Interviewer: The binder covers a patch of strand, loop and helix on a protein adenylyltransferase from Candidatus Saccharibacteria.

The target sequence is: MHNRLGITTANELARAEKATAATMTTAILENVEPNSWKPSLLRDLHYKLFGQIYSWTGECRTAEIGKGTSHSAAAEHVTTQVETVLDALEQERQHWNPRTTAVLDRLAHYYSELNAIHPFREGNGRTIRLFLSLLTNHYGWWLDWTAMTAEENV

The starting nanobody is: QVQLVESGGGVVQTGDSLMLSCTVSGHTSSINFAGWFRQTPRKQREFVAAISVASGNTIYGNSVKGRFTVSRDNAKNMVYLRMNSLKPEDTAVYFCAVYLGRLIRYRDPNSVDYWGQGTQVTVSS

Predicted structure:
Amino acid sequence: MHNRLGITTANELARAEKATAATMTTAILENVEPNSWKPSLLRDLHYKLFGQIYSWTGECRTAEIGKGTSHSAAAEHVTTQVETVLDALEQERQHWNPRTTAVLDRLAHYYSELNAIHPFREGNGRTIRLFLSLLTNHYGWWLDWTAMTAEENV
Amino acid sequence: QVQLVESGGGVVQTGDSLMLSCTVSGHTSSINFAGWFRQTPRKQREFVAAISVASGNTIYGNSVKGRFTVSRDNAKNMVYLRMNSLKPEDTAVYFCAVYLGRLIRYRDPNSVDYWGQGTQVTVSS
Repeated sequence: MHNRLGITTANELARAEKATAATMTTAILENVEPNSWKPSLLRDLHYKLFGQIYSWTGECRTAEIGKGTSHSAAAEHVTTQVETVLDALEQERQHWNPRTTAVLDRLAHYYSELNAIHPFREGNGRTIRLFLSLLTNHYGWWLDWTAMTAEENV
Repeated sequence: QVQLVESGGGVVQTGDSLMLSCTVSGHTSSINFAGWFRQTPRKQREFVAAISVASGNTIYGNSVKGRFTVSRDNAKNMVYLRMNSLKPEDTAVYFCAVYLGRLIRYRDPNSVDYWGQGTQVTVSS
């Protein structure tokens, strides 16, 4: 994996990435109060998390990615698919009522939809969870991602 | 069921520090968040701080951020509130709180599943 630090071993790169992303996640959650939840925020968060390590951060992928027996969305459609999902989120959240809406299920839905698009080369899960955590913080809600099952979190 | 017992309240001077403790007992494995609220006689209970049991991540009310620290000792089932740079405005009854939900409205007292009895903190000028 190409990186800005010249790291050549997978273990060293994974450790540097994990440490940097953890530090940046904490700083973003404490200091960032977004006023919109559009695709540009998702890209900005990815850049903030990983931009010190990778040059391709903040940009939707341009290469096809296969995983197991399936493939992620075609690269030229990624931007449009992200826009479609986040437009749906924006319309839906205007009607969220914490007493009557199963918001945890809706967050899991949008996590799964964005993760299936796989908009970035790497770091999709962490970026999407951070995006949704900022959204819940905006509403005064707090989600324990570590209490979710692996399937709910994938 | 879950039982919460606070300790450590008292009378202190402006600028002092104080540590509150909360002993948590009972069915503690179902707890996802723990934290602190406070109440003055004329107001509803106000959110102070909370900590995620699983991650150790914390959230603070705006009026206490930078001055108060919530922490947890998993082995002892204890929740702590360290209060630094105390002001007269911090005078209140402080309640330990526990949430069982995975997604919580942390500022809303109605989202709290179990409460302690409260401990008085009084900050003199």

Where do they meet?

Designer: The binder's CDR3 loop runs along the target's Trp141 to Asp144, while CDR1 and CDR2 also touch Trp142. Numbering is sequential along each chain, without an antibody scheme. All structures and binding outcomes here are computed predictions, not measurements.

Interviewer: Each trial mutates the best binder so far, the parent sequence. Which binds more strongly, p.Tyr106Ile or its parent?

Designer: The parent, as predicted. In CDR3, Tyr106 lies against the target's Gly140, Trp141 and Trp142, with a backbone hydrogen bond to Gly140. Isoleucine keeps only Trp142, suggesting that the broad ring matters.

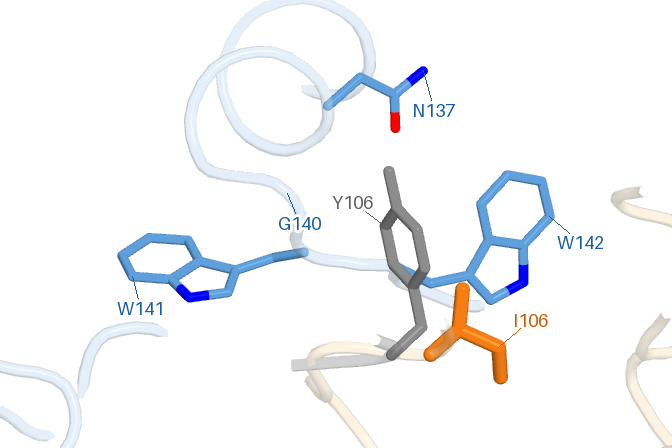
The p.Tyr106Ile site near target Gly140, Trp141 and Trp142, with the old side chain gray, the new orange and target residues blue. Throughout, dashed lines are the polar contacts of just the one model drawn; the description keeps to bonds found in a majority of the models.

Interviewer: Is p.Arg102Pro with p.Leu103Phe worth it?

Designer: Probably not; predicted binding falls sharply. In the parent, these CDR3 residues cover the target's Val103, Leu104, Leu107, Leu143 and Ala147. The variant has no reliable modelled position, so neither mutation can be singled out.

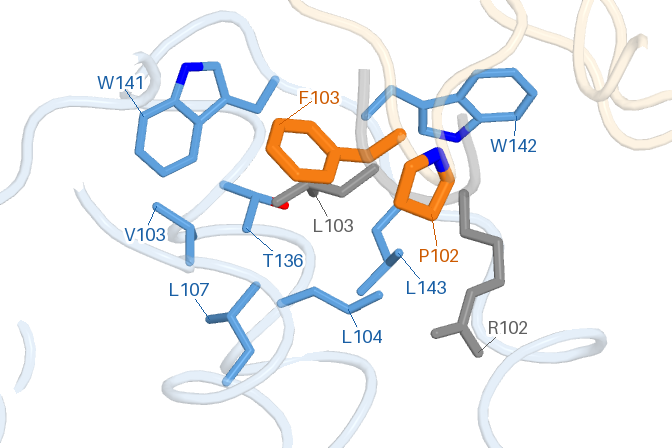
The p.Arg102Pro and p.Leu103Phe sites near target Leu104, Leu107 and Leu143.

Interviewer: What comes of p.Ile51Leu with p.Ile59Asp?

Designer: Decline, computationally. In CDR2, position 51 still grazes the target's Trp142 and 59 still rests on it, but binder Ile104 loses its packing there. Aspartate may be a poor partner for that largely nonpolar ring.

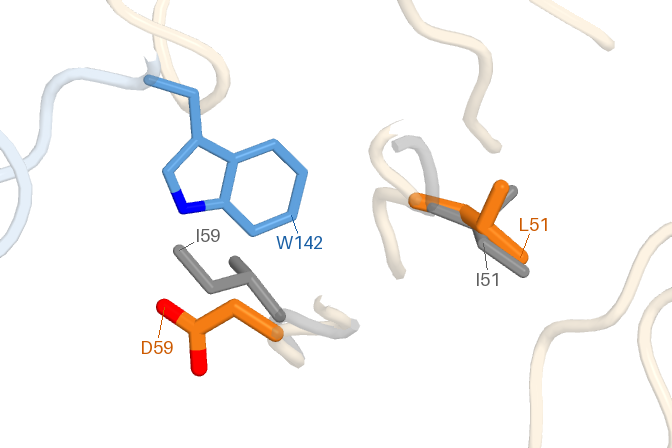
The p.Ile51Leu and p.Ile59Asp sites near target Trp142, with the old binder overlaid on the new pose.

Interviewer: Is p.Arg102Pro alone worse than the parent?

Designer: Yes, it is predicted to be worse. Proline keeps the backbone bond to the target's Asp144 and contact with Ala147, but loses Leu104. Binder Lys65 newly reaches target Glu30, apparently without compensating.

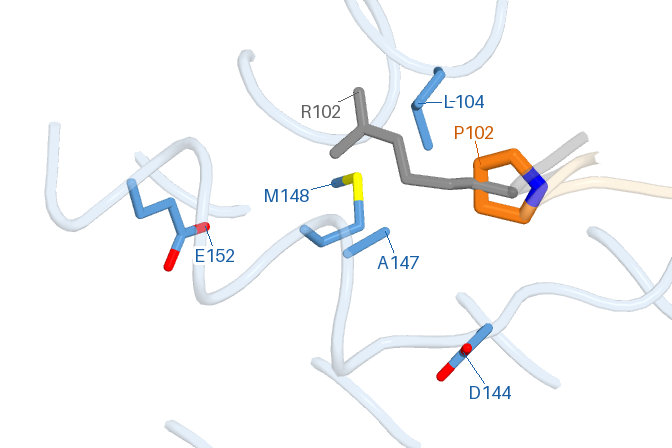
The p.Arg102Pro site near target Leu104, Asp144 and Ala147.

Interviewer: Does p.Arg105Leu with p.Tyr106Met weaken the interaction?

Designer: Yes, in the model. Leucine keeps the target's Pro98 and Trp141 and adds Arg99, but methionine gives up Gly140 and Trp141. That echoes the earlier tyrosine replacement, though either mutation could contribute.

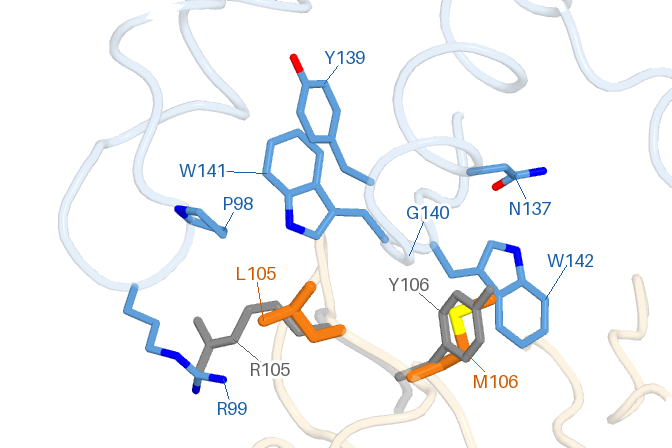
The p.Arg105Leu and p.Tyr106Met sites near target Pro98, Gly140 and Trp141.

Interviewer: How does p.Asn32Arg rank against the parent?

Designer: The variant is predicted to bind more strongly. Asn32, in CDR1, hardly reaches the target's Asp144. The longer, positive arginine packs against it and forms a salt bridge, the likely source of the gain. This becomes the parent sequence.

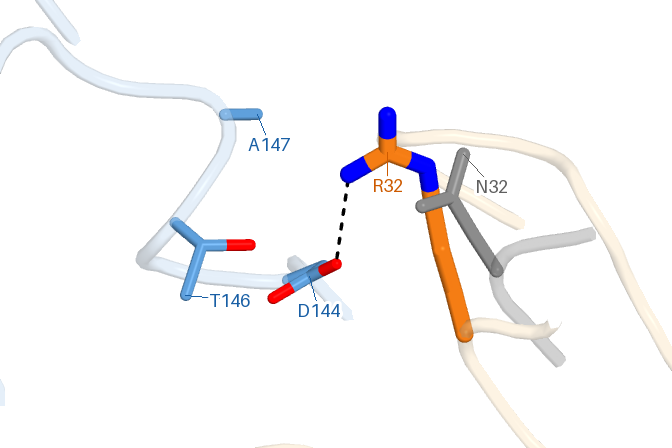
The p.Asn32Arg site near target Asp144 and Thr146.

Interviewer: Is p.Arg32His with p.Ser111Asp worthwhile?

Designer: Probably not; binding is expected to fall. Histidine, usually uncharged, trades the salt bridge to target Asp144 for a hydrogen bond. CDR3 position 111 has no lasting target contact either way.

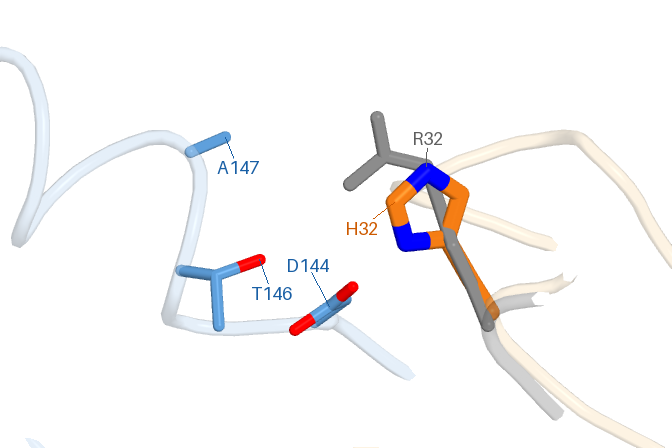
The p.Arg32His site near target Asp144 and Thr146.

Interviewer: How would you sum up p.Ser52Asp with p.Arg102Lys?

Designer: A steep predicted decline. Lysine keeps arginine's contacts and adds a salt bridge to target Glu151. But Asp52, in CDR2, puts negative charge beside the target's Asp144, and repulsion may outweigh that addition.

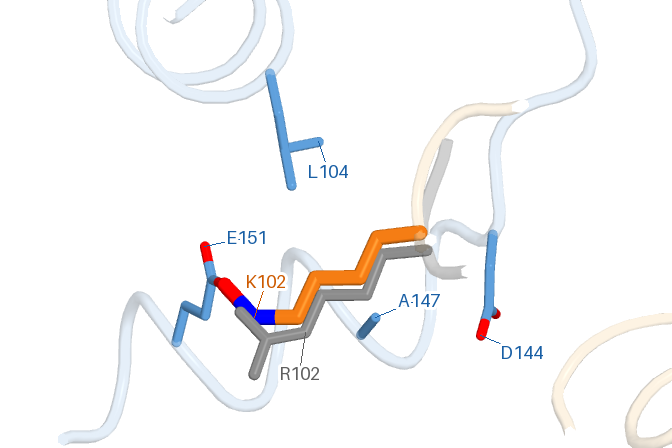
The p.Arg102Lys site near target Asp144 and Glu151.

Interviewer: Is p.Asn57Gln with p.Arg102Pro worse than the parent?

Designer: No, it is predicted to be better, and both mutations carry forward. Gln57, in CDR2, brushes the target's Thr26, Leu29 and Trp142 as asparagine did, plus Thr25. Proline now retains Leu104, Ala147 and the Asp144 backbone bond. These contacts hardly explain the gain. Proline alone hurt before Arg32 was present, so context may matter, and neither mutation earns separate credit.

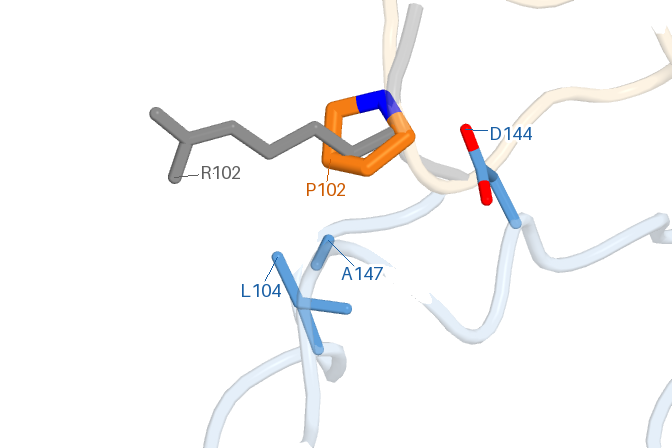
The p.Arg102Pro site near target Leu104, Asp144 and Ala147.

Interviewer: Does p.Arg32Tyr with p.Ile51Phe loosen the complex?

Designer: Yes, greatly, by prediction. In this parent, Arg32 both salt-bridges to target Asp144 and hydrogen-bonds to Thr146. Tyrosine merely packs on Asp144, while Phe51 remains marginal at target Trp142. The lost polar bonds are a plausible cause.

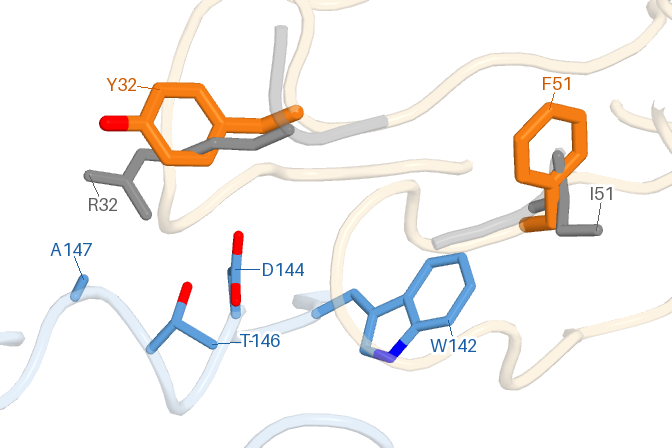
The p.Arg32Tyr and p.Ile51Phe sites near target Trp142, Asp144 and Thr146.

Interviewer: Which is stronger, p.Arg32His alone or the parent?

Designer: The parent, by a wide computed margin. Histidine hydrogen-bonds to target Asp144 but loses the salt bridge and the Thr146 bond. With just this residue changed, the result points to arginine's charge and reach.

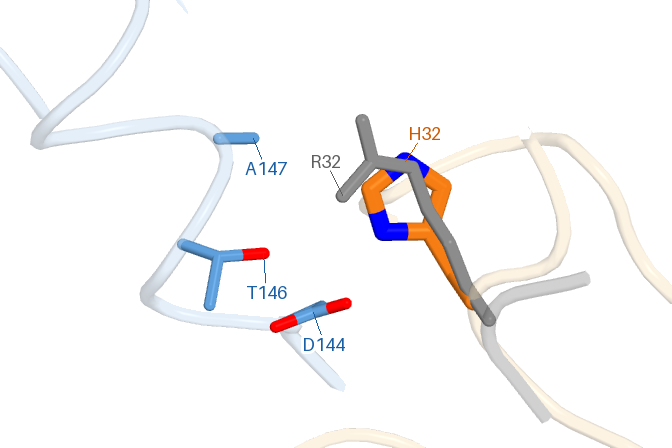
The p.Arg32His site near target Asp144, Thr146 and Ala147.

Interviewer: Would p.Ser52Asn pay off?

Designer: Probably not; predicted binding drops. Asparagine stays on the target's Trp142 and adds a hydrogen bond to Asp144. However, binder Arg32 loses target Thr146 and binder Leu103 loses target Thr101. One new bond seems to cost others.

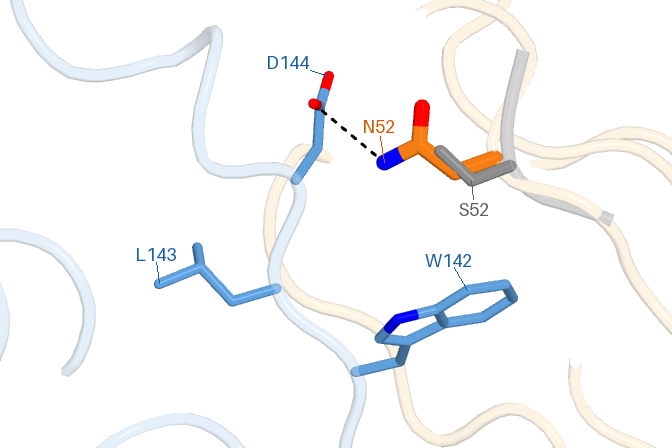
The p.Ser52Asn site near target Trp142 and Asp144.

Interviewer: What is the brief verdict on p.Gln57Asp with p.Leu103Gly?

Designer: A large predicted decline. No dependable pose emerges. The parent's Leu103 nestles among the target's Thr101, Leu104, Leu107, Trp141 and Leu143, and glycine would leave that mostly hydrophobic pocket empty. Asp57 may contribute too.

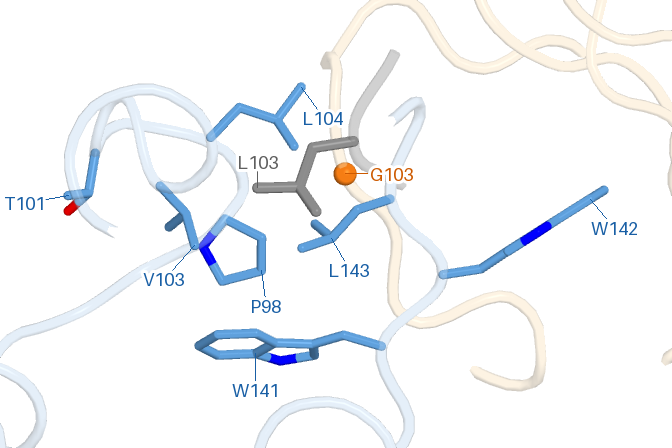
The p.Leu103Gly site near target Thr101, Leu104, Trp141 and Leu143.

Interviewer: Is p.Ser52Arg with p.Ala54Pro worse than the parent?

Designer: Yes, far worse in the model. Arginine keeps target Trp142 and bonds to the Leu143 backbone, but Pro54, also in CDR2, loses alanine's faint contact with target Asp144 and Thr146. Binder Leu103 again loses its bond to target Thr101. Extra bulk at 52 or proline's rigidity could be responsible.

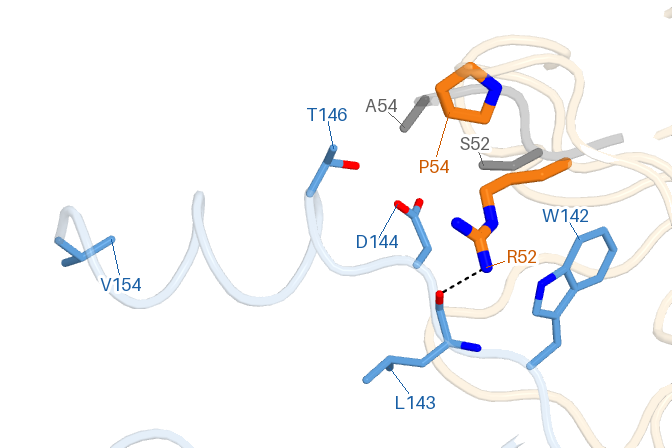
The p.Ser52Arg and p.Ala54Pro sites near target Trp142, Leu143 and Asp144.

Interviewer: Does p.Leu103Trp weaken the interaction?

Designer: Yes, the predicted weakening is large. Tryptophan reaches the target's Pro98 but loses Thr101 and Leu107, and binder Arg105 loses its hold on target Arg99. The ring is probably too big to sit as leucine does.

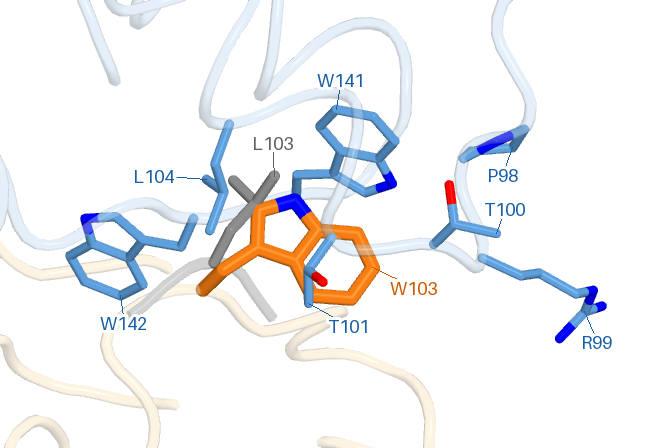
The p.Leu103Trp site near target Pro98, Thr101 and Leu104.

Interviewer: Where does p.Pro102Val with p.Leu103Tyr rank?

Designer: Far below the parent in predicted binding. Valine preserves proline's contacts. Tyrosine bonds to the target's Thr101 backbone and touches Val103 and Trp141, but loses Leu104, Leu107 and Leu143. Poor aromatic fit again seems likely, though this trial doesn't isolate it.

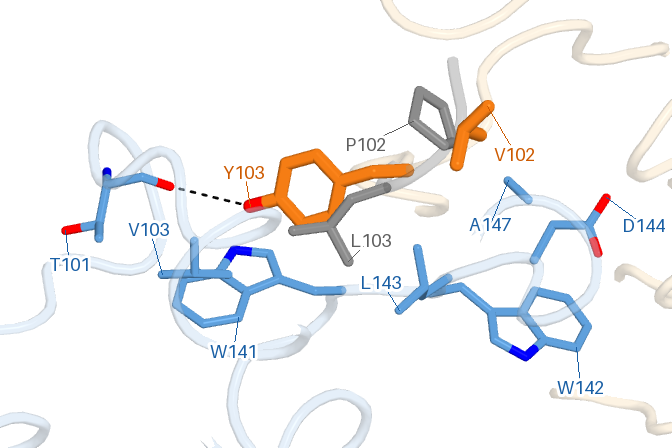
The p.Pro102Val and p.Leu103Tyr sites near target Thr101, Trp141 and Leu143.

Interviewer: Is p.Ile59Met with p.Arg105Val worth making?

Designer: Not for binding; little change is expected, and the parent stays. Methionine still packs on target Trp142. Valine only skims the target's Arg99, Thr100, Thr101 and Trp141, losing arginine's packing and its bond to the Arg99 backbone. It also removes a positive charge beside Arg99, which may offset those losses.

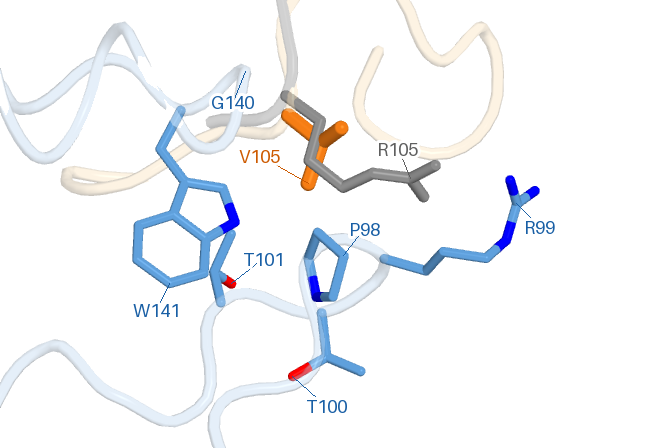
The p.Arg105Val site near target Arg99, Thr100, Thr101 and Trp141.

Interviewer: Which design comes out best overall?

Designer: The one carrying p.Asn32Arg, p.Asn57Gln and p.Arg102Pro, predicted to bind far better than the start, with a confidently modelled interface.

Its sequence is: QVQLVESGGGVVQTGDSLMLSCTVSGHTSSIRFAGWFRQTPRKQREFVAAISVASGQTIYGNSVKGRFTVSRDNAKNMVYLRMNSLKPEDTAVYFCAVYLGPLIRYRDPNSVDYWGQGTQVTVSS

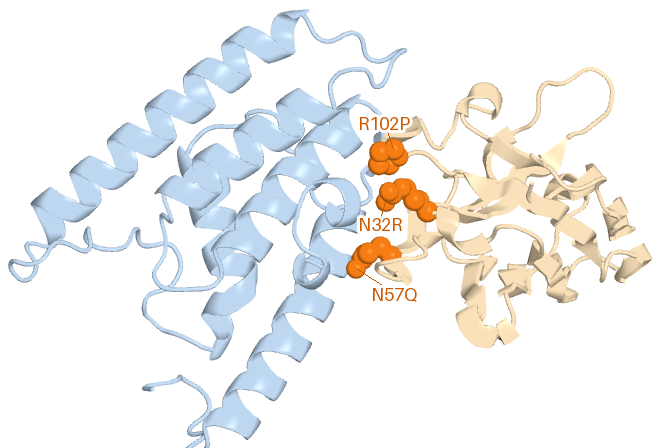
The final complex, with the target pale blue, the binder pale orange and side chains that differ from the start as orange spheres.

Interviewer: What does this target want from a binder?

Designer: The predictions favor arginine at binder position 32, engaging target Asp144 and Thr146, and leucine at 103, filling the hydrophobic pocket. Binder Pro102 and Ile104 make backbone bonds to target Asp144 and Trp142, though proline appears in an improved design only alongside Arg32 and Gln57. Target Trp142 is best surrounded by the binder's Phe33, a small Ser52, a nonpolar residue at 59 and the ring of Tyr106. Position 105 looks more tolerant. The models argue against replacing Arg32 or Tyr106, putting aromatics or glycine at 103, enlarging 52, or placing negative charge beside the target's Trp142 and Asp144.